# Side-chain edits in a minibinder against a Fido domain-containing protein

The target was a Fido domain-containing protein from Eubacteriales.

Target sequence: MTTLLDEYNAADKHDLHGLAKFHADYEAIHPFQDGNGRTGRLILFKECLKNDIIPFVVNDSRKAEYYHALNTAQTKQDYSLLERFFREEQTEYRQQVEGFLPPVEK

Starting binder sequence: MRFNIFRFLEINFKLFQKELKEFFEDNGDEDELEKQFNEIMEALRKRLSGYPKEEVDRAFREMRRKFRRFIRELAREKRRKRRKRKQ

Structure prediction before any mutation:
Amino acid sequence: MTTLLDEYNAADKHDLHGLAKFHADYEAIHPFQDGNGRTGRLILFKECLKNDIIPFVVNDSRKAEYYHALNTAQTKQDYSLLERFFREEQTEYRQQVEGFLPPVEK
Amino acid sequence: MRFNIFRFLEINFKLFQKELKEFFEDNGDEDELEKQFNEIMEALRKRLSGYPKEEVDRAFREMRRKFRRFIRELAREKRRKRRKRKQ
């Protein structure tokens, strides 16, 4: 945990790939669902906002797809499925906030 | 746009409201909920730096009042459930 946070915090700015890697690594440290999965997703939302990346949440209807993408990132170091999933959820967020304020730039 | 500032905050809060409610039901820690809320609000405030400060401040005061009501309702519901289980 401390080493993961130290490495993440060393950079001033993160892109979506960096957030996906951090998220996958964070969730691997906390494999049980006693609130820790929720904590990691809360952190992801806040870090998107900090890095001017469109934030999102994981919809309940897509949890199986999310867990598959997460497992692929953790076991194969292939973040492409997780990043695609994130971008699709970003589309949902944008649709909800479109017309109120300018969207967060990615 | 002025209406949109508070609505923007409200939509973002609604996205987290489910996660916060579930967290509270598992742990029951109001201080941690307030900490999470404050961190989210700080991050959203940075997104609003180009808007008039008076309008942003007003929207955050309104959102904080809404959050306090949310917390009180969660606490009230948890106390009711505990009493029913003890009966």

Every structure and outcome here is a computed prediction, not a laboratory measurement.

## The binder's helices and flanking loops

With p.Leu15Glu/p.Arg47Asn, the binder was expected to bind far less tightly. Its Leu15, in helix 1, had rested against target Val57 and Tyr93, while Arg47, in helix 2, only grazed target Pro102 and Val104. No reliable bound arrangement emerged. Burying a carboxylate against nonpolar side chains is a plausible cause, although the edits were not separated. The starting design remained the parent sequence.

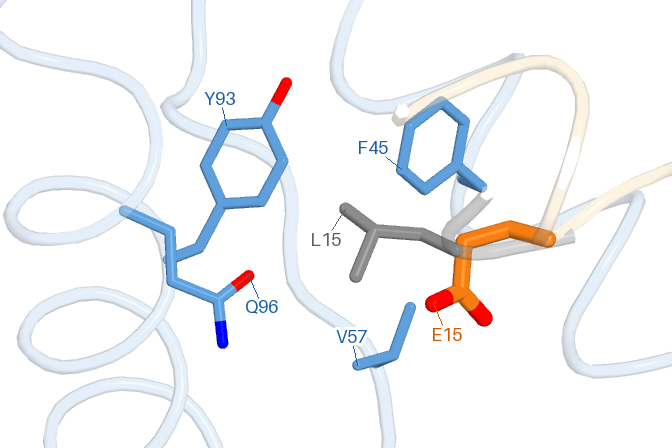
Binder p.Leu15Glu near target Phe45, Val57, Tyr93 and Gln96, with the old side chain gray, the new one orange and target residues blue. Each close-up shows one of several predicted models, with close polar atoms joined by dashes; the text follows the consensus of the predictions, so the two can differ.

In predicted binding, p.Glu22Met/p.Tyr51Leu left the binder on par with the parent sequence and was not kept. Met22 still lay against target Arg38 but could not form the glutamate's salt bridge. Loop position 51 traded target Leu101 for Pro102, and binder Phe8 reached target Val97, perhaps offsetting that loss.

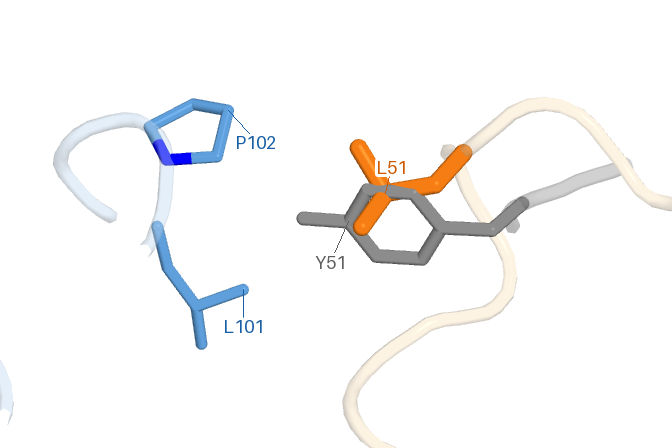
Binder p.Tyr51Leu beside target Leu101 and Pro102.

The p.Glu39Gln/p.Ile40Tyr/p.Leu48Ile candidate was predicted to weaken binding and was dropped. Binder Glu39 had formed a salt bridge with target Lys46, Ile40 had leaned on the same lysine, and Leu48 had brushed target Leu101. Lost charge or crowding by tyrosine may have been responsible, but there was no dependable complex to inspect.

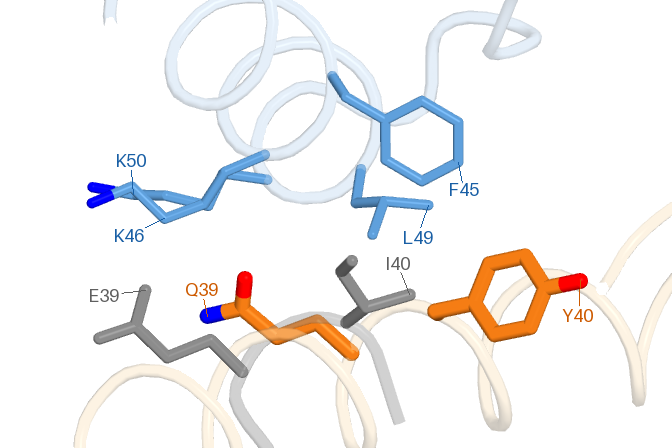
Binder p.Ile40Tyr/p.Glu39Gln near target Phe45, Lys46, Leu49 and Lys50.

With p.Asn4Ser/p.Leu15Arg/p.Phe16Tyr, binding was expected to be less tight, so the parent sequence stood. Ser4 made a backbone hydrogen bond with target Phe100. Arg15 gave up target Val57 while reaching Glu92 and Gln96, and Tyr16 hydrogen-bonded to the backbone of target Arg41 and Leu42. These polar contacts may not have repaid the cost of stripping water from polar groups on a nonpolar patch.

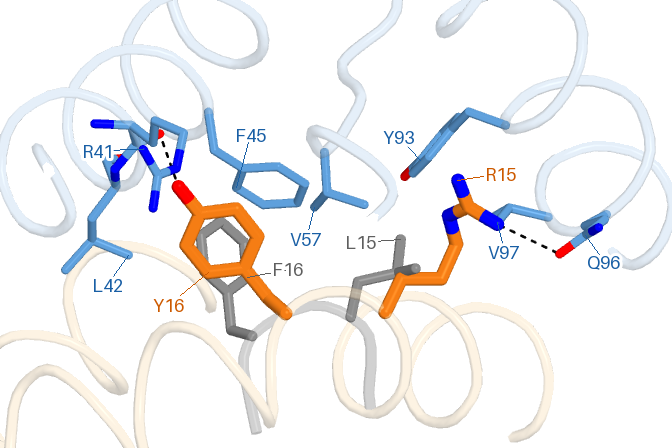
Binder p.Leu15Arg/p.Phe16Tyr among target Arg41, Leu42, Phe45, Val57 and Tyr93.

## Contacts around target Phe45, Lys46 and Phe100

In modelled affinity, p.Glu39Ser/p.Ala43Thr made the binder inferior to the parent sequence and was rejected. Ser39 reduced the salt bridge with target Lys46 to a hydrogen bond, and binder Gln36 lost its own bond to that lysine. Thr43 touched target Lys46 as well as Leu49, but this apparently did not compensate.

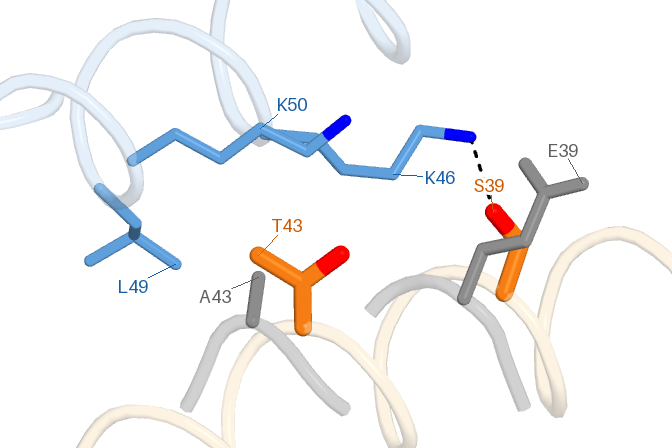
Binder p.Ala43Thr/p.Glu39Ser beside target Lys46, Leu49 and Lys50.

The p.Asn4Ala/p.Leu44Phe/p.Arg47Leu edits seemed to do little to predicted binding and were not retained. Ala4 lost the asparagine's hydrogen bond to target Phe100, whereas Phe44 added target Phe45 to the existing Leu49 contact. Position 47 stayed peripheral. A loss and a gain may have cancelled.

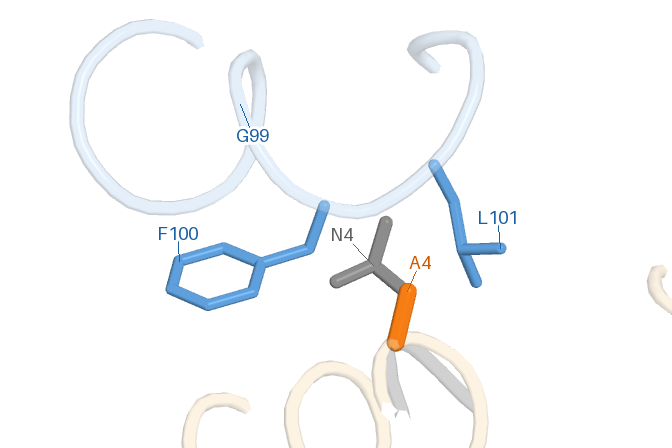
Binder p.Asn4Ala near target Gly99, Phe100 and Leu101.

With p.Asn4Ser/p.Phe16Leu, the binder was expected to bind far more tightly, and this candidate became the parent sequence. Ser4 only skimmed target Phe100. Leu16 kept the contact with target Phe45, which binder Ile40 now also reached. A smaller side chain at position 16 may have let both helices settle around that ring, though these modest contact changes did not explain so large a gain.

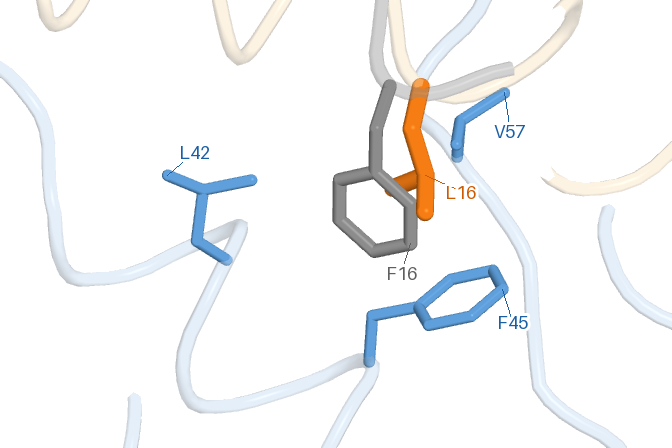
Binder p.Phe16Leu among target Leu42, Phe45 and Val57.

In predicted binding, p.Met1Lys/p.Leu48Val/p.Tyr51Leu was comparable to the parent sequence and was set aside. Lys1 lost the methionine's contact with target Gly99, and position 48 made no lasting contact before or after. Leu51 gave up the tyrosine's hydrogen bond to target Pro102. These loop contacts appeared dispensable.

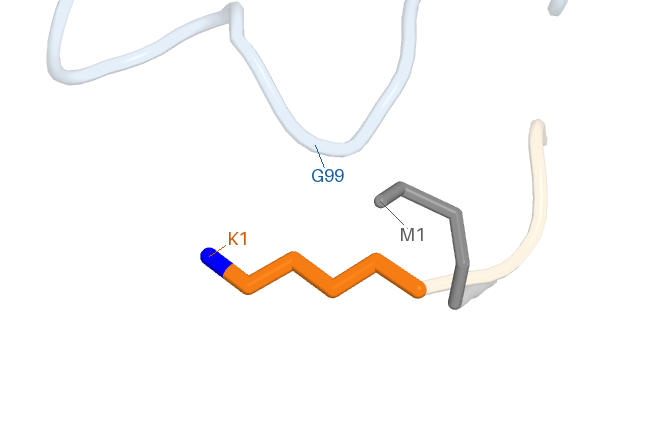
Binder p.Met1Lys near target Gly99.

## Charged and nonpolar surfaces along the helices

The p.Glu19Asp/p.Gln36Glu edits were predicted to help and were carried forward. The shorter Asp19 preserved both the salt bridge with target Arg41 and the contact with Leu42. Where Gln36 had hydrogen-bonded to target Lys46, Glu36 formed salt bridges with Lys46 and Arg38. Added negative charge probably suited this basic surface, although neither edit was tested alone.

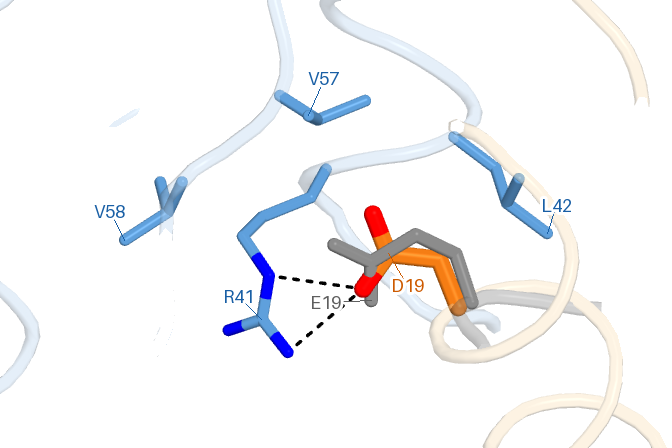
Binder p.Glu19Asp near target Arg41, Leu42, Val57 and Val58.

With p.Leu16Trp/p.Glu36Leu/p.Arg47Lys, weaker binding was expected, and the candidate was discarded. Leu36 exchanged the salt bridges for contacts with target Thr39 and Leu42. Trp16 spread onto target Leu42 while binder Phe23 left it, suggesting crowding. Lys47 gained a salt bridge with target Asp52, apparently too little to make up the difference.

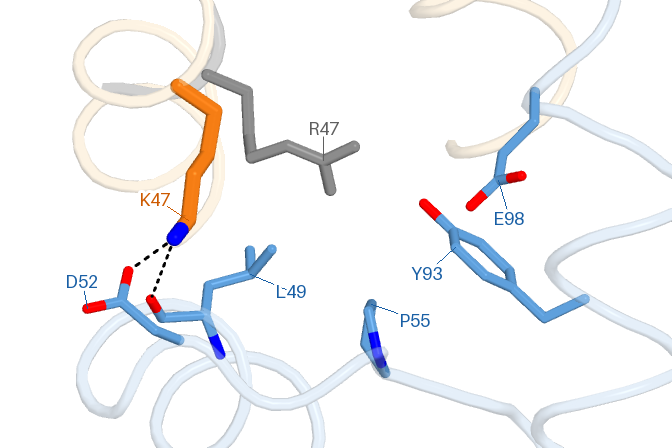
Binder p.Arg47Lys near target Leu49, Asp52 and Pro55.

In modelled affinity, p.Arg7Gln/p.Phe8Tyr/p.Lys46Arg matched the parent sequence, which was retained. Gln7 still lay against target Phe100, and Tyr8 against Val97 and Leu101, so these sites seemed to need carbon surface more than a particular end group. Binder Arg46 newly hydrogen-bonded to the backbone of target Lys50, without evident benefit.

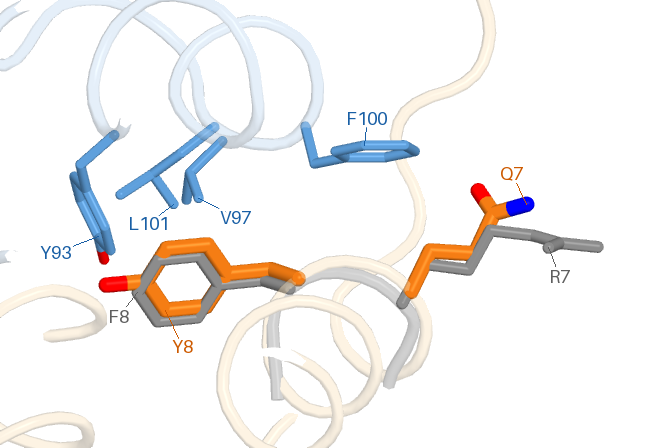
Binder p.Phe8Tyr/p.Arg7Gln beside target Tyr93, Val97, Phe100 and Leu101.

The p.Leu16Val/p.Lys18Arg edits appeared to hurt predicted binding and were not adopted. Val16 still met target Phe45, but binder Ile40 no longer did; the shorter, β-branched valine may have fitted less well. Arg18 kept the salt bridge with target Asp60 but brought positive charge near target Lys63. Binder Glu22 also lost its salt bridge with target Arg41.

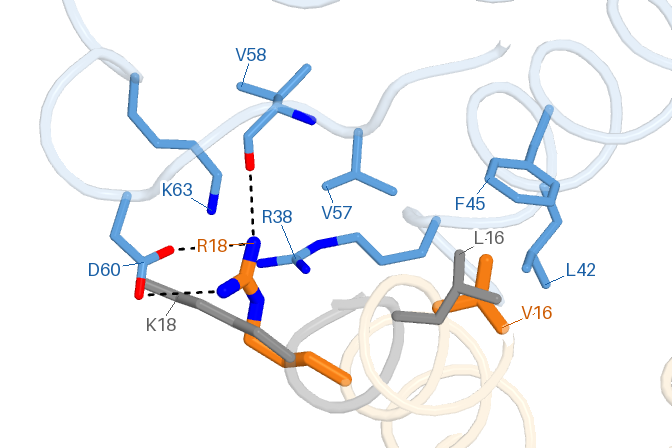
Binder p.Lys18Arg/p.Leu16Val near target Phe45, Val57, Asp60 and Lys63.

## The surfaces at target Leu49, Tyr93 and Pro102

With p.Met1Ser/p.Leu44Phe/p.Gly50Lys, the binder was expected to bind more tightly, and it became the new parent sequence. Position 1 stayed clear of the target. Phe44 covered target Phe45 as well as Leu49, and Lys50 reached target Val104, which glycine had not. Binder Lys46 gained a salt bridge with target Asp52, albeit near target Lys13. Broader nonpolar coverage may have helped, but Phe44 had earlier appeared in a neutral candidate and could not be credited alone.

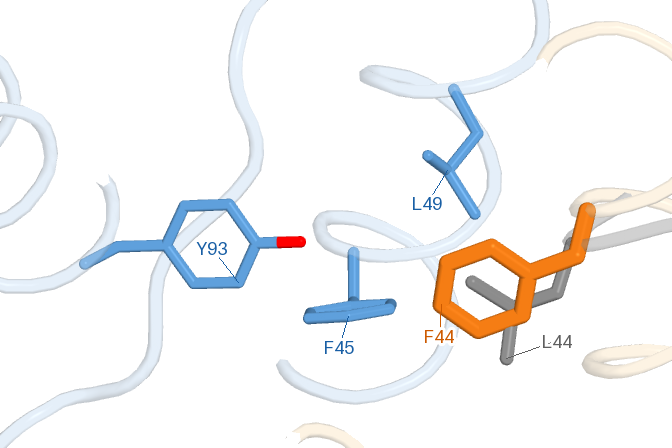
Binder p.Leu44Phe among target Phe45, Leu49 and Tyr93.

In predicted binding, p.Asn12Asp/p.Glu39Asp was level with the parent sequence and was not kept. Asp12 preserved the hydrogen bond to target Tyr93, whose hydroxyl can donate to an amide or a carboxylate. Asp39 fell short of a salt bridge with target Lys46. Its retained charge, or new contacts between binder Asn27 and target Gly37, may have cushioned the loss.

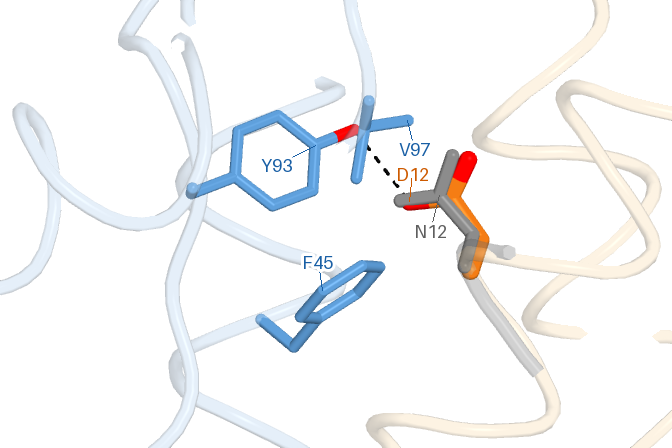
Binder p.Asn12Asp near target Phe45, Tyr93 and Val97.

The p.Ala43Gly/p.Lys46Arg edits made little difference to modelled binding and were left out. Without the methyl group, Gly43 hardly reached target Leu49. Binder Arg46 kept the salt bridge with target Asp52, losing both a hydrogen bond to target Lys50 and the unfavorable proximity to Lys13. These small effects may have balanced.

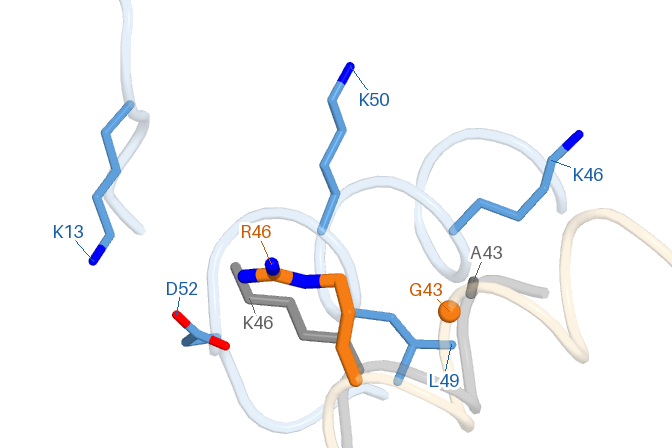
Binder p.Lys46Arg/p.Ala43Gly near target Lys13, Leu49, Lys50 and Asp52.

With p.Leu20Trp/p.Phe44Trp, the binder was expected to bind less tightly, and the parent sequence stayed. Trp20 met target Leu42 as leucine had, and Trp44 extended beyond target Phe45 and Leu49 to Pro55. However, binder Lys46 lost its salt bridge with target Asp52, and Lys18 no longer lay against target Asp60. The bulky indoles may have displaced the helices.

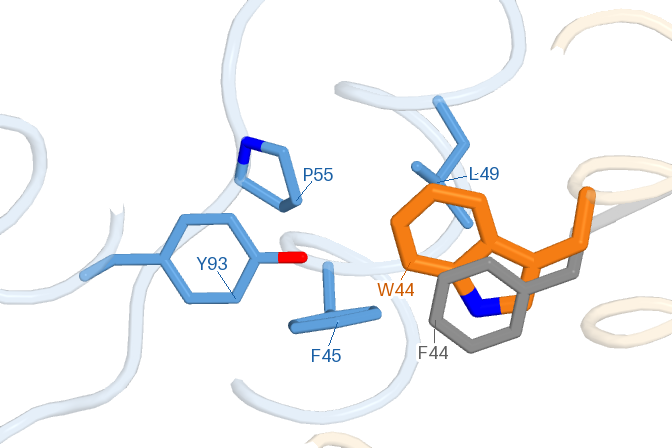
Binder p.Phe44Trp among target Phe45, Leu49, Pro55 and Tyr93.

In predicted affinity, p.Phe3Leu/p.Leu16Tyr/p.Phe44Trp fell below the parent sequence and was rejected. Binder Phe3 had spanned the target loop from Gly99 to Pro103, whereas Leu3 reached only Phe100 and Pro102, and Ser4 lost its backbone hydrogen bond to Phe100. Tyr16 lost target Val57, and Trp44 again coincided with loss of the salt bridge to target Asp52. Any of these could have contributed.

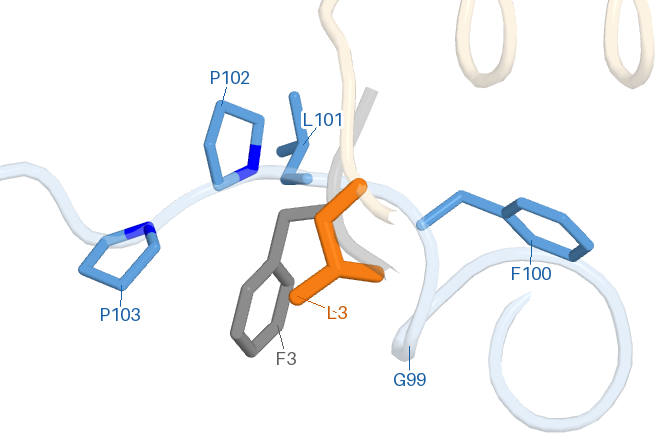
Binder p.Phe3Leu along the target loop from Gly99 to Pro103.

## What the target favors

The best design carried p.Met1Ser/p.Asn4Ser/p.Phe16Leu/p.Glu19Asp/p.Gln36Glu/p.Leu44Phe/p.Gly50Lys. It was predicted to bind far more tightly than the starting design, with a confidently modelled interface.

Final binder sequence: SRFSIFRFLEINFKLLQKDLKEFFEDNGDEDELEKEFNEIMEAFRKRLSKYPKEEVDRAFREMRRKFRRFIRELAREKRRKRRKRKQ

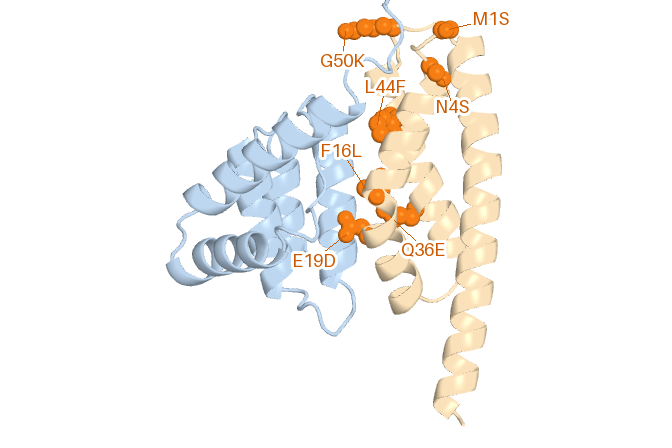
The final complex, with the target pale blue, the binder pale orange and side chains that differ from the start as orange spheres.

Edits always came in combination, so preferences at single positions remain inferences. The predictions favored a nonpolar center of well-matched size: binder Leu15 against target Val57 and Tyr93, Leu16 against Phe45 and Val57, Leu20 against Leu42, and Phe44 against Phe45 and Leu49. Binder Phe3 and Phe8 extended this surface along the target stretch from Val97 to Pro103, and position 12 accepted either asparagine or aspartate beside target Tyr93.

Around that center, the predictions favored complementary charge. Acidic binder residues 19, 22 and 26 faced target Arg38 and Arg41, and residues 36 and 39 faced target Lys46. Binder Lys18 and Lys46 paired with target Asp60 and Asp52, respectively. Binder positions 1, 7 and 51 appeared tolerant.

The predictions disfavored candidates with a charge at binder position 15, with tyrosine, tryptophan or valine at 16, with tryptophan at 20 or 44, or with a neutral residue replacing the acid at 36 or 39. Extra contacts from larger side chains did not by themselves bring tighter predicted binding.